How does a binder grip a surface made largely of leucines and valines? Such side chains offer no hydrogen bonds, so the fit depends on shape, while the few polar groups nearby need partners in the right places. That is the problem posed by this site on a NUDIX domain-containing protein from Gammaproteobacteria.

Here is the target sequence: MSSAEVLASVDIVALRLNPGHGLELLLIRRAQAPFAGQWALPGVLVNGRSADHSLDDAAVRALRDKARLEPAYLEQVATVGNAVRDPRGWSLSVFYLVLV

And here is our starting binder, a nanobody: QVQLQESGGGLVQAGGSLRLSCAAAGRSFAILIMGWFRQAPGKEREFVGTMSSRGGRTYYADSVKGRFIISRDNAKNTVYLQMNSLKPEDTAVYYCAALALDLHHATVDLYWGQGTQVTVSS

Predicted structure:
């Protein structure tokens, strides 16, 4: 019997350097939010068949496609996996901090 | 839910030093990045500095660069701000801020402390 399928994704916490003032947390304001008062992160499912050769590739793709930005710095900051975070079932995500 | 508590503020003479602490408490969260902001009377809140979750990258406002040092104790979910060579212009309420991930729902929110007063006399 094969193992149950687990969805794998990356999610991006993007921060912008504000010249003259250093790092600005304003990038945590949503560009697009499905819920008022909640944050929606840019993210993608990992596509190991063709698009992503690594988790970093998935993170760059997510930033490019969802935020139209190129990273200056990437850092994996957390991994969350459980049965409830995604209504499709058991999933995990690697969260990246990205500086642009 | 995350709660941030600043401590270490007070009155200090110009040229002196203070160390601020900010402890994060709550259930089922991971801190992604922590930082410091300040607000002087009659001014908007301004960025002071930040440190990423692994402590690999720090960023400072130009006005404090070289004088302020951010450090972190990951075991205690605590960030520190060492303030050296203090100037009257550094007088402000200092706020801790954190981006934290809810480990159950995988949501990210910004949290603020209540602030601690720093007063630098001439």
């Amino acid at each position: 019997m094969s193992s149950a399928e687990v969805l794998a994704s990356v999610d991006i916490v993007a921060l912008r350097l504000n010249p003259g003032h250093g790092l600005e947390l304003l990038l945590i304001r949503r560009a697009q939010a499905p819920f008022a008062g909640q944050w929606a992160l840019p993210g993608v499912l990992v596509n190991g068949r063709s698009a992503d050769h690594s988790l970093d590739d998935a993170a760059v793709r997510a930033l490019r496609d969802k935020a139209r930005l190129e990273p200056a710095y990437l850092e994996q900051v957390a991994t969350v996996g459980n049965a409830v975070r995604d209504p499709r079932g058991w999933s995990l995500s690697v969260f990246y901090l990205v500086l642009v | 839910q995350v709660q941030l508590q600043e401590s270490g503020g007070g009155l200090v003479q110009a040229g002196g030093s203070l160390r601020l602490s900010c402890a994060a408490a709550g259930r089922s969260f991971a801190i992604l990045i922590m930082g410091w902001f300040r607000q002087a009377p009659g001014k908007e809140r301004e960025f002071v500095g930040t440190m990423s979750s692994r402590g690999g990258r720090t960023y400072y406002a130009d006005s404090v660069k070289g004088r302020f040092i951010i450090s972190r104790d990951n075991a205690k979910n605590t960030v520190y701000l060492q303030m050296n060579s203090l100037k009257p212009e550094d007088t402000a309420v200092y706020y801790c801020a954190a981006l934290a991930l809810d480990l159950h729902h995988a949501t990210v929110d910004l949290y603020w402390g209540q602030g601690t007063q720093v007063t630098v006399s001439s």

We number residues sequentially along each chain, without an antibody numbering scheme. The structures are all models, so every effect on binding is a prediction and none is a measurement.

At the outset, the binder's CDR1 lies against target Val13, Leu15 and Val77. CDR2 hydrogen bonds to target Glu75, and CDR3 reaches target Val80, Asn82 and Phe95. We compare each mutant with the working design, meaning the best one so far.

## Mutant 1: Tyr59Met

Per the model, Tyr59Met probably boosts affinity, and it becomes our working design. Both side chains at this CDR2 position touch target Leu99. Elsewhere, binder Ile33 gains target Leu97 and binder Arg54 gains target Val77. A flexible methionine may let its neighbours settle against the surface more easily than a rigid ring does.

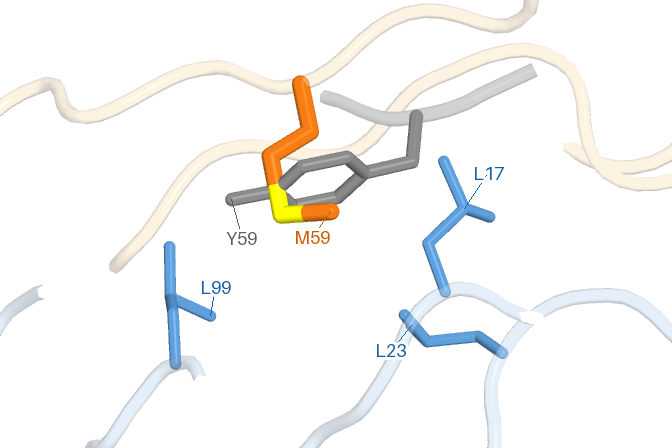
Tyr59Met near target Leu17, Leu23 and Leu99, with the old side chain gray, the new one orange and target residues blue. In every panel, a dashed line is a polar contact in that particular model; the text follows the consensus of the predictions, so the two can differ.

## Mutant 2: Ile33Leu

Computed scoring places Ile33Leu above the working design, so we keep it. This CDR1 residue meets target Leu15 and Leu97 both before and after. Moving the side chain's branch away from the backbone might ease the fit, but the contacts themselves do not explain the gain.

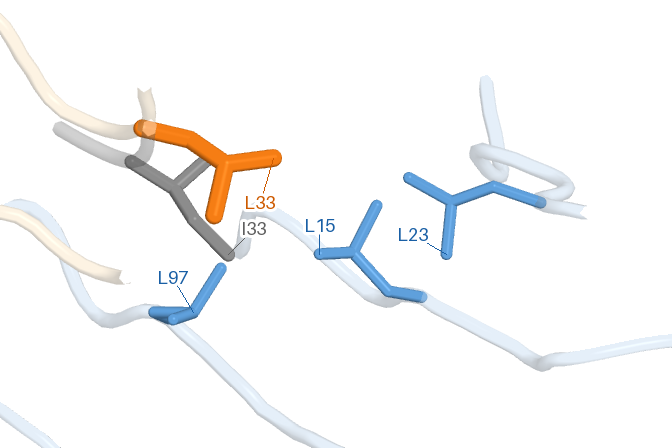
Ile33Leu beside target Leu15, Leu23 and Leu97.

## Mutant 3: Leu103Asp + Ala106Val + Val108Leu

Leu103Asp + Ala106Val + Val108Leu is predicted to leave binding about unchanged, and we set it aside. All three lie in CDR3. Position 103 loses its backbone hydrogen bond to target Asn82. Val106 keeps target Arg85 and adds Phe95, while Leu108 keeps target Leu41 and releases Phe95. Gains and losses may cancel, though we cannot separate them.

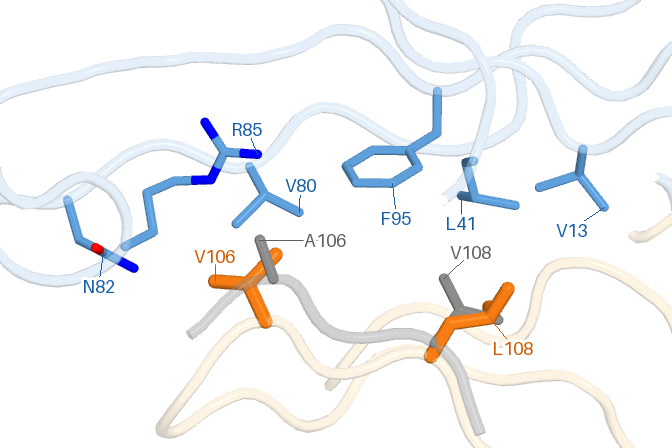
Ala106Val and Val108Leu among target Val13, Leu41, Arg85 and Phe95.

## Mutant 4: Arg54Lys

In the model, Arg54Lys probably makes little difference to affinity, so arginine stays. Either CDR2 residue makes a backbone hydrogen bond to target Glu75 and touches Val77, and lysine also rests against Glu75. That fits a conservative swap, since both have the same charge and any side chain could leave that backbone bond available.

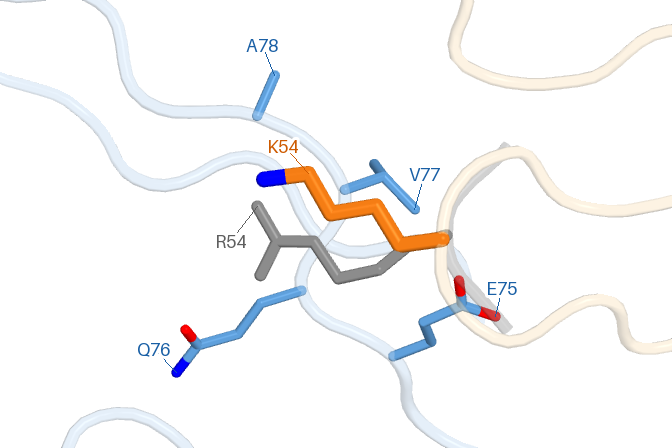
Arg54Lys alongside target Glu75, Gln76 and Val77.

## Mutant 5: Met59Tyr

The prediction puts Met59Tyr below the working design, and we retain methionine. By now, Met59 contacts target Leu23 and Leu99. Tyrosine gives up both for Leu17, and binder Val108 loses target Phe95. Having tried the exchange in both directions, we can infer that the pliable chain suits these leucines better than the ring.

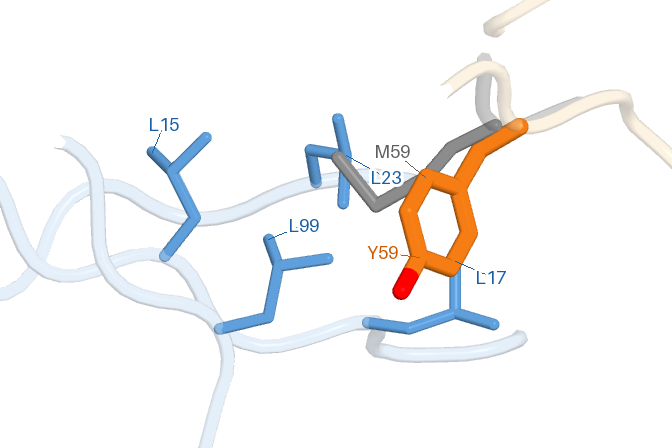
Met59Tyr near target Leu17, Leu23 and Leu99.

## Mutant 6: Leu99Val

Leu99Val is expected to make a stronger binder, and we carry it forward. This is the binder's own residue 99, in CDR3. Leucine touches target Val13, whereas valine touches Leu15, and the whole pose shifts.

Binder Leu32 now reaches target Val13, and framework Phe37 meets target Leu17 and Gly22. In exchange, binder Phe47 loses target Leu23, binder Arg57 loses target Leu99, and binder Arg54 loses its backbone bond to target Glu75. The shorter side chain seems to let the nanobody seat itself more favorably.

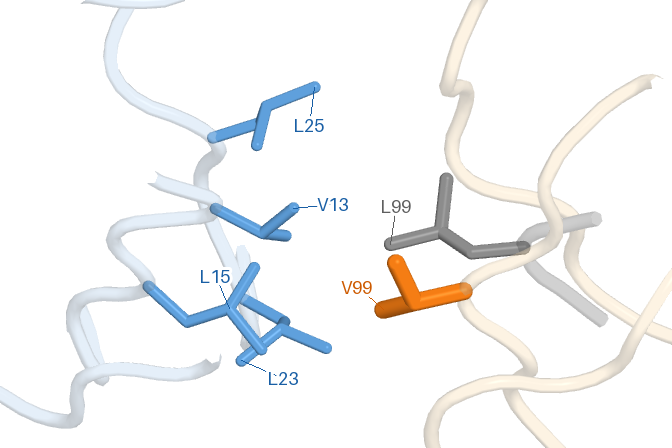
Binder Leu99Val facing target Val13, Leu15, Leu23 and Leu25.

## Mutant 7: Leu32Phe

According to the model, Leu32Phe probably lowers affinity, so we drop it. Leucine in CDR1 touches target Val13 and Val77, and the ring adds Phe95, Tyr96 and Leu97. But the pose moves. Although CDR2 regains contact with target Glu75 and Leu99, binder Phe37 loses target Leu17, binder Leu101 loses target Val80, and binder Leu103 loses its bond to target Asn82. Extra local contact apparently comes at the expense of the wider fit.

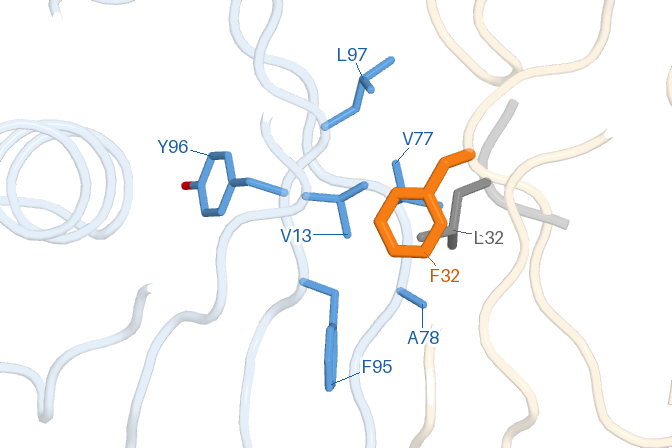
Leu32Phe among target Val13, Val77, Phe95, Tyr96 and Leu97.

## Mutant 8: His104Thr

His104Thr comes out level with the working design in the prediction, and is not adopted. Threonine preserves this CDR3 position's backbone hydrogen bond to target Asn82 but loses histidine's contact with Val84. A few contacts change elsewhere too. The imidazole ring appears to be dispensable.

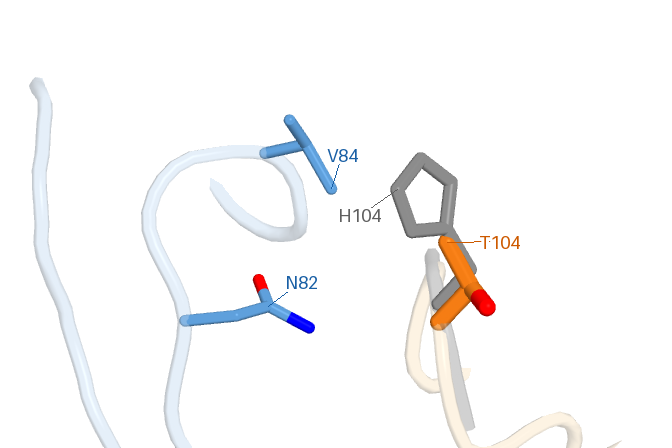
His104Thr next to target Asn82 and Val84.

## Mutant 9: Leu33Phe

With Leu33Phe, predicted binding is much the same, so leucine remains. In the current pose, Leu33 touches target Leu97, and phenylalanine extends this to Leu15, Leu23 and Leu99. Meanwhile, hydrogen bonds to target Glu75 pass from binder Ser52 and Gly55 to Ser53 and Arg54, and binder Leu110 loses target Leu25. There seems to be room for a ring, with no net reward.

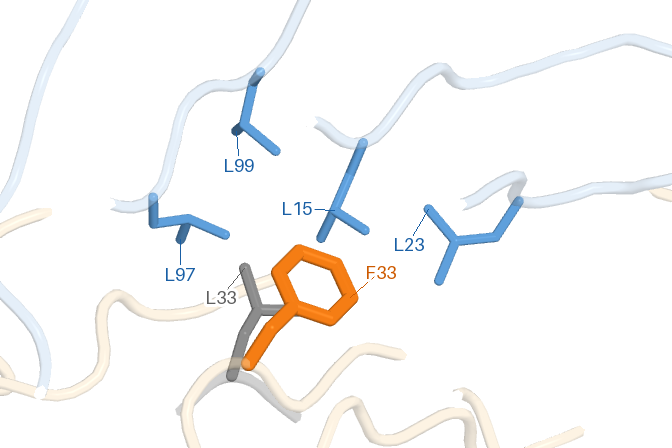
Leu33Phe against target Leu15, Leu23, Leu97 and Leu99.

## Mutant 10: Leu33Glu

Per the model, Leu33Glu probably does not alter affinity appreciably, and we leave it behind. Glutamate keeps target Leu97 and adds Leu15, while binder Gly55 loses its bond to target Glu75. We might expect a penalty for putting charge among leucines. Perhaps the methylene groups make the contacts while the carboxylate stays within reach of water.

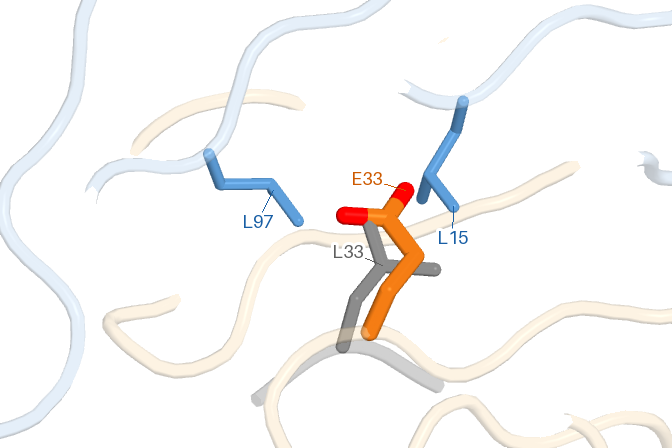
Leu33Glu beside target Leu15 and Leu97.

## Mutant 11: Ala106Tyr

The calculation ranks Ala106Tyr alongside the working design, which stays as it is. Alanine touches target Val80, Arg85 and Phe95. Tyrosine gives up Phe95 and hydrogen bonds to target Asn82. However, binder Leu103 and His104 lose their backbone bonds to that same asparagine, and binder Leu101 loses target Val80. The new bond appears simply to replace existing ones.

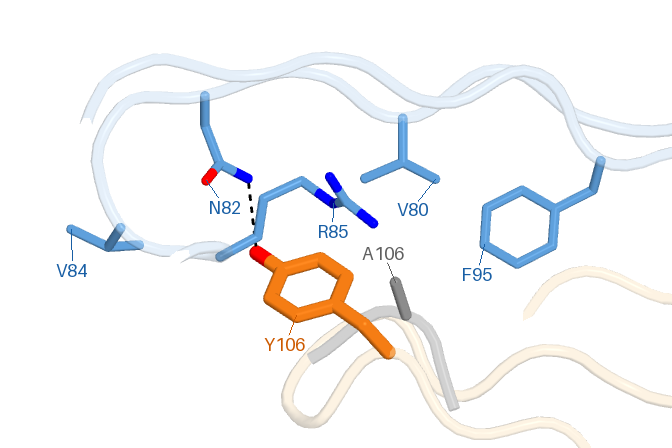
Ala106Tyr near target Val80, Asn82, Arg85 and Phe95.

## Mutant 12: Arg57Phe

Arg57Phe is predicted to give a poorer binder, so we keep arginine. This CDR2 residue lies against target Tyr73. Phenylalanine holds that contact, adds a backbone hydrogen bond to it, and reaches target Leu97 and Leu99. Yet binder Leu32 loses target Val13, and framework Phe37 and Phe47 both lose target Leu17. Those more distant losses may outweigh the local gains.

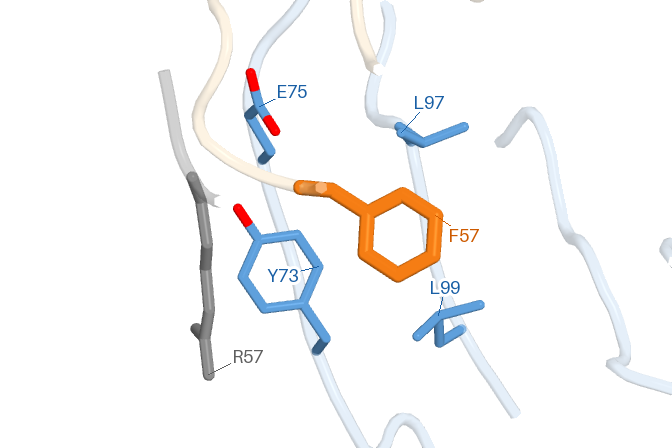
Arg57Phe beside target Tyr73, Leu97 and Leu99.

## Mutant 13: Arg54His

Modelled affinity probably holds steady with Arg54His, and we do not take it forward. Histidine touches target Val77 just as arginine does. Together with the earlier lysine, this suggests that position 54 needs neither arginine's particular shape nor a full positive charge.

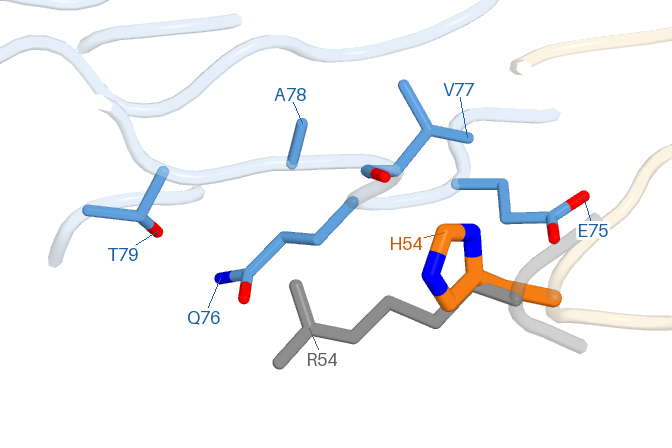
Arg54His alongside target Glu75, Gln76 and Val77.

## Mutant 14: Leu33Arg + Arg54Lys + His104Ile

Computed ranking places Leu33Arg + Arg54Lys + His104Ile above the working design, and we adopt all three mutations. Arg33 keeps target Leu97, adds Leu99 and forms a salt bridge with Glu75. Lys54 exchanges contact with target Val77 for a backbone bond to Glu75. Ile104 retains the backbone bond to target Asn82 but loses Val84.

Binder Ser53 also bonds to target Glu75, in place of Ser52 and Gly55, and binder Leu32 loses target Val13. Arginine makes chemical sense here, with a carbon stem for the leucines and a positive tip for the acid. Lys54 was neutral alone in an earlier design, but no mutant isolates Arg33 or Ile104, so the gain belongs to the combination.

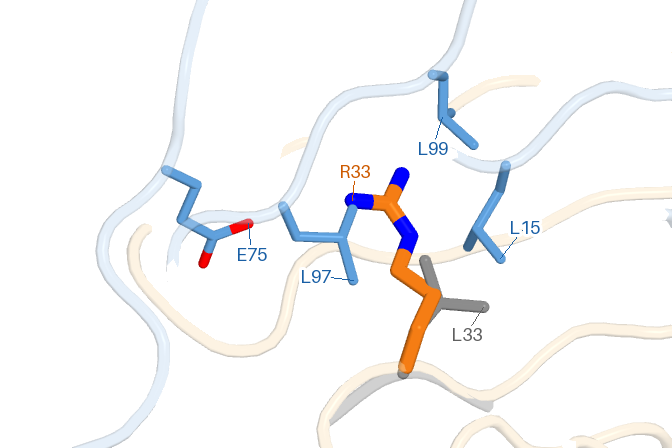
Leu33Arg with target Leu15, Glu75, Leu97 and Leu99.

## Mutant 15: Ser53His + Val99Leu + Ile104Asp

Ser53His + Val99Leu + Ile104Asp is predicted to leave a far poorer binder, and we discard it. Beforehand, binder Ser53 bonds to target Glu75, binder Val99 touches target Leu15, and the backbone of binder Ile104 bonds to target Asn82. Afterwards, the model cannot place the nanobody reliably. We therefore have no new contacts to read, and this mutant alone cannot assign the cause.

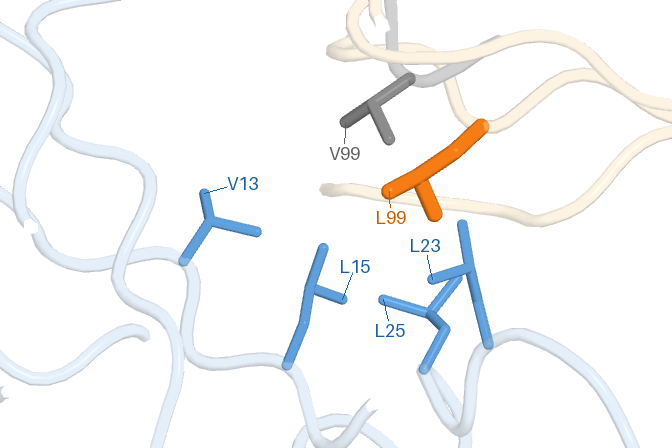
Binder Val99Leu with target Val13, Leu15, Leu23 and Leu25.

## Mutant 16: Val99Leu

Per the model, Val99Leu alone probably lowers affinity sharply, so valine stays. Leucine keeps target Leu15 and adds Val13 and Leu25, while binder Ser53 loses its backbone bond to target Glu75. One extra methylene may be enough to crowd the interface. This agrees with the earlier gain from valine, and it could explain much of the preceding mutant's decline.

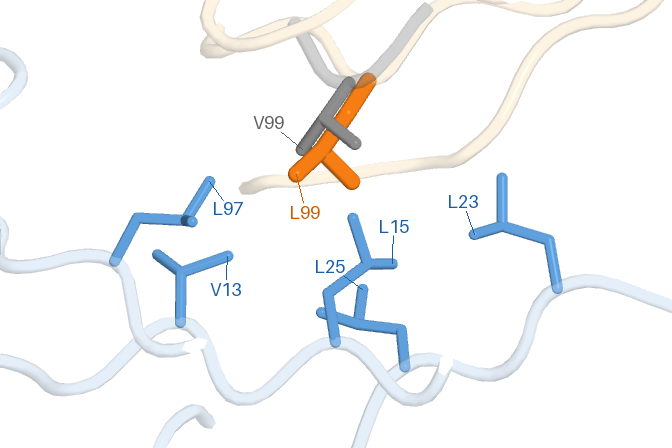
Binder Val99Leu among target Val13, Leu15, Leu25 and Leu97.

## Mutant 17: Leu32Ile

Leu32Ile falls below the working design in the prediction, and we retain leucine. Both isomers touch target Val77, but neighbouring binder Arg33 loses target Leu99. Branching nearer the backbone may nudge CDR1. Since phenylalanine also fared worse, this position seems sensitive to shape as well as hydrophobicity.

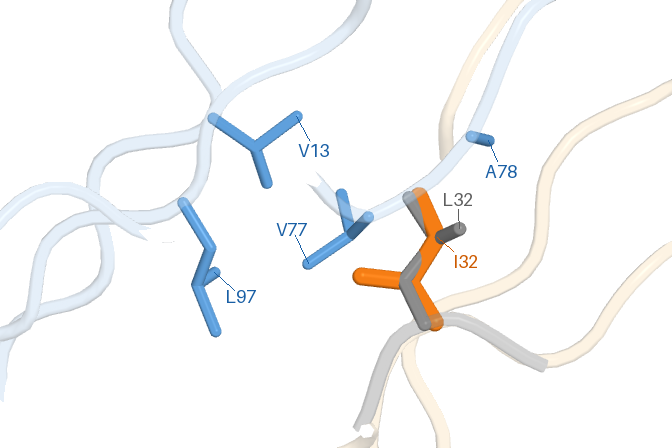
Leu32Ile near target Val13, Val77 and Leu97.

## Mutant 18: Arg57Trp

We expect weaker binding from Arg57Trp, on the model's evidence, and leave it out. Tryptophan preserves the contact with target Tyr73 and adds a hydrogen bond to it, but binder Arg33 again loses target Leu99. Both aromatic replacements at position 57 sacrifice contacts elsewhere, which suggests that flexible arginine is easier to accommodate.

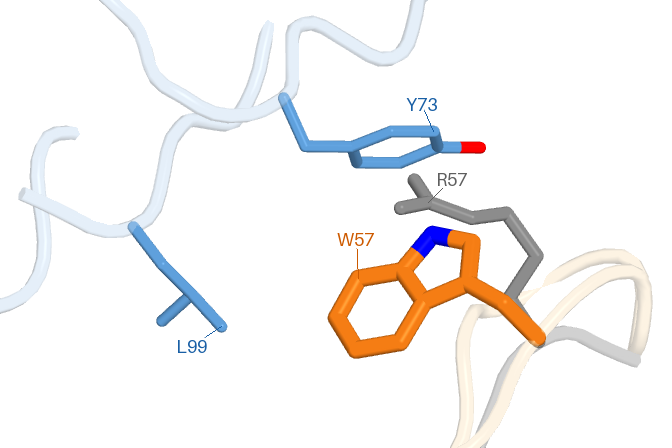
Arg57Trp beside target Tyr73 and Leu99.

## Mutant 19: Arg33Val + Ala106Gly + Asp109Tyr

In the model, Arg33Val + Ala106Gly + Asp109Tyr probably reduces affinity greatly, so the working design stands. Val33 touches target Leu15, giving up Leu97, Leu99 and the salt bridge to Glu75. Binder Ser53 and Lys54 also lose their bonds to that glutamate, although Ser52 regains one.

In CDR3, Gly106 loses target Val80 and Arg85 and only grazes Phe95. Asp109 merely brushes target Leu25, and tyrosine there finds no lasting partner. Several regions change at once, so we cannot blame a single mutation.

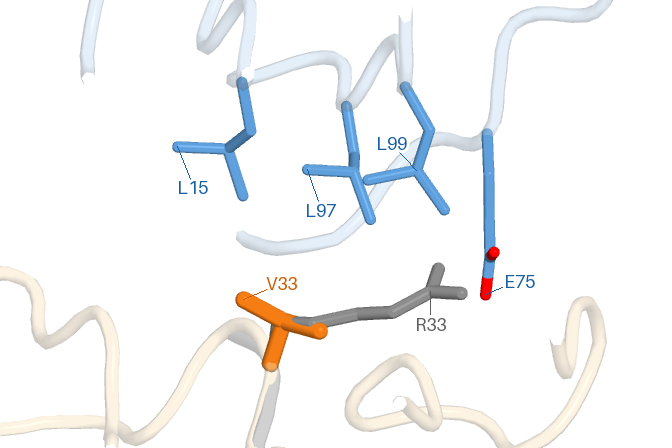
Arg33Val with target Leu15, Glu75, Leu97 and Leu99.

## What the target asks for

Our best design is mutant 14, which differs from the start by Ile33Arg + Arg54Lys + Tyr59Met + Leu99Val + His104Ile. It is predicted to bind far better than the starting nanobody, and its interface is modelled with confidence.

Its sequence is: QVQLQESGGGLVQAGGSLRLSCAAAGRSFAILRMGWFRQAPGKEREFVGTMSSKGGRTMYADSVKGRFIISRDNAKNTVYLQMNSLKPEDTAVYYCAAVALDLIHATVDLYWGQGTQVTVSS

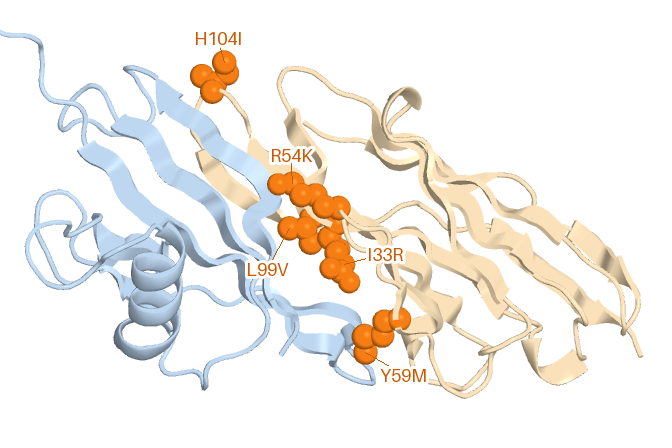
The final complex, with the target pale blue, the binder pale orange and side chains that differ from the start as orange spheres.

The predictions favor broad hydrophobic coverage by side chains that fit without crowding. The binder's Phe37, Phe47, Leu110 and Trp112 cover the target stretch from Leu17 to Leu25, while its Leu101, Ala106 and Val108 gather around target Phe95. The clearest preference is for compact valine at binder position 99, against target Leu15. The models also favor leucine at binder 32 against target Val77, methionine over tyrosine at binder 59, and arginine at binder 57 beside target Tyr73.

For the polar groups, the favored design meets target Glu75 with the Arg33 salt bridge and hydrogen bonds from Ser53 and the Lys54 backbone. It holds target Asn82 through the backbone of binder residues 103 and 104. Binder positions 33, 54 and 104 tolerate varied side chains, and arginine at 33 is supported only as part of a combination.

The predictions argue against leucine at binder 99, phenylalanine or isoleucine at 32, and aromatic rings at 57 or 59. On this surface, a bigger side chain often gains contacts of its own while others are lost, so judge each mutation by what happens across the whole interface.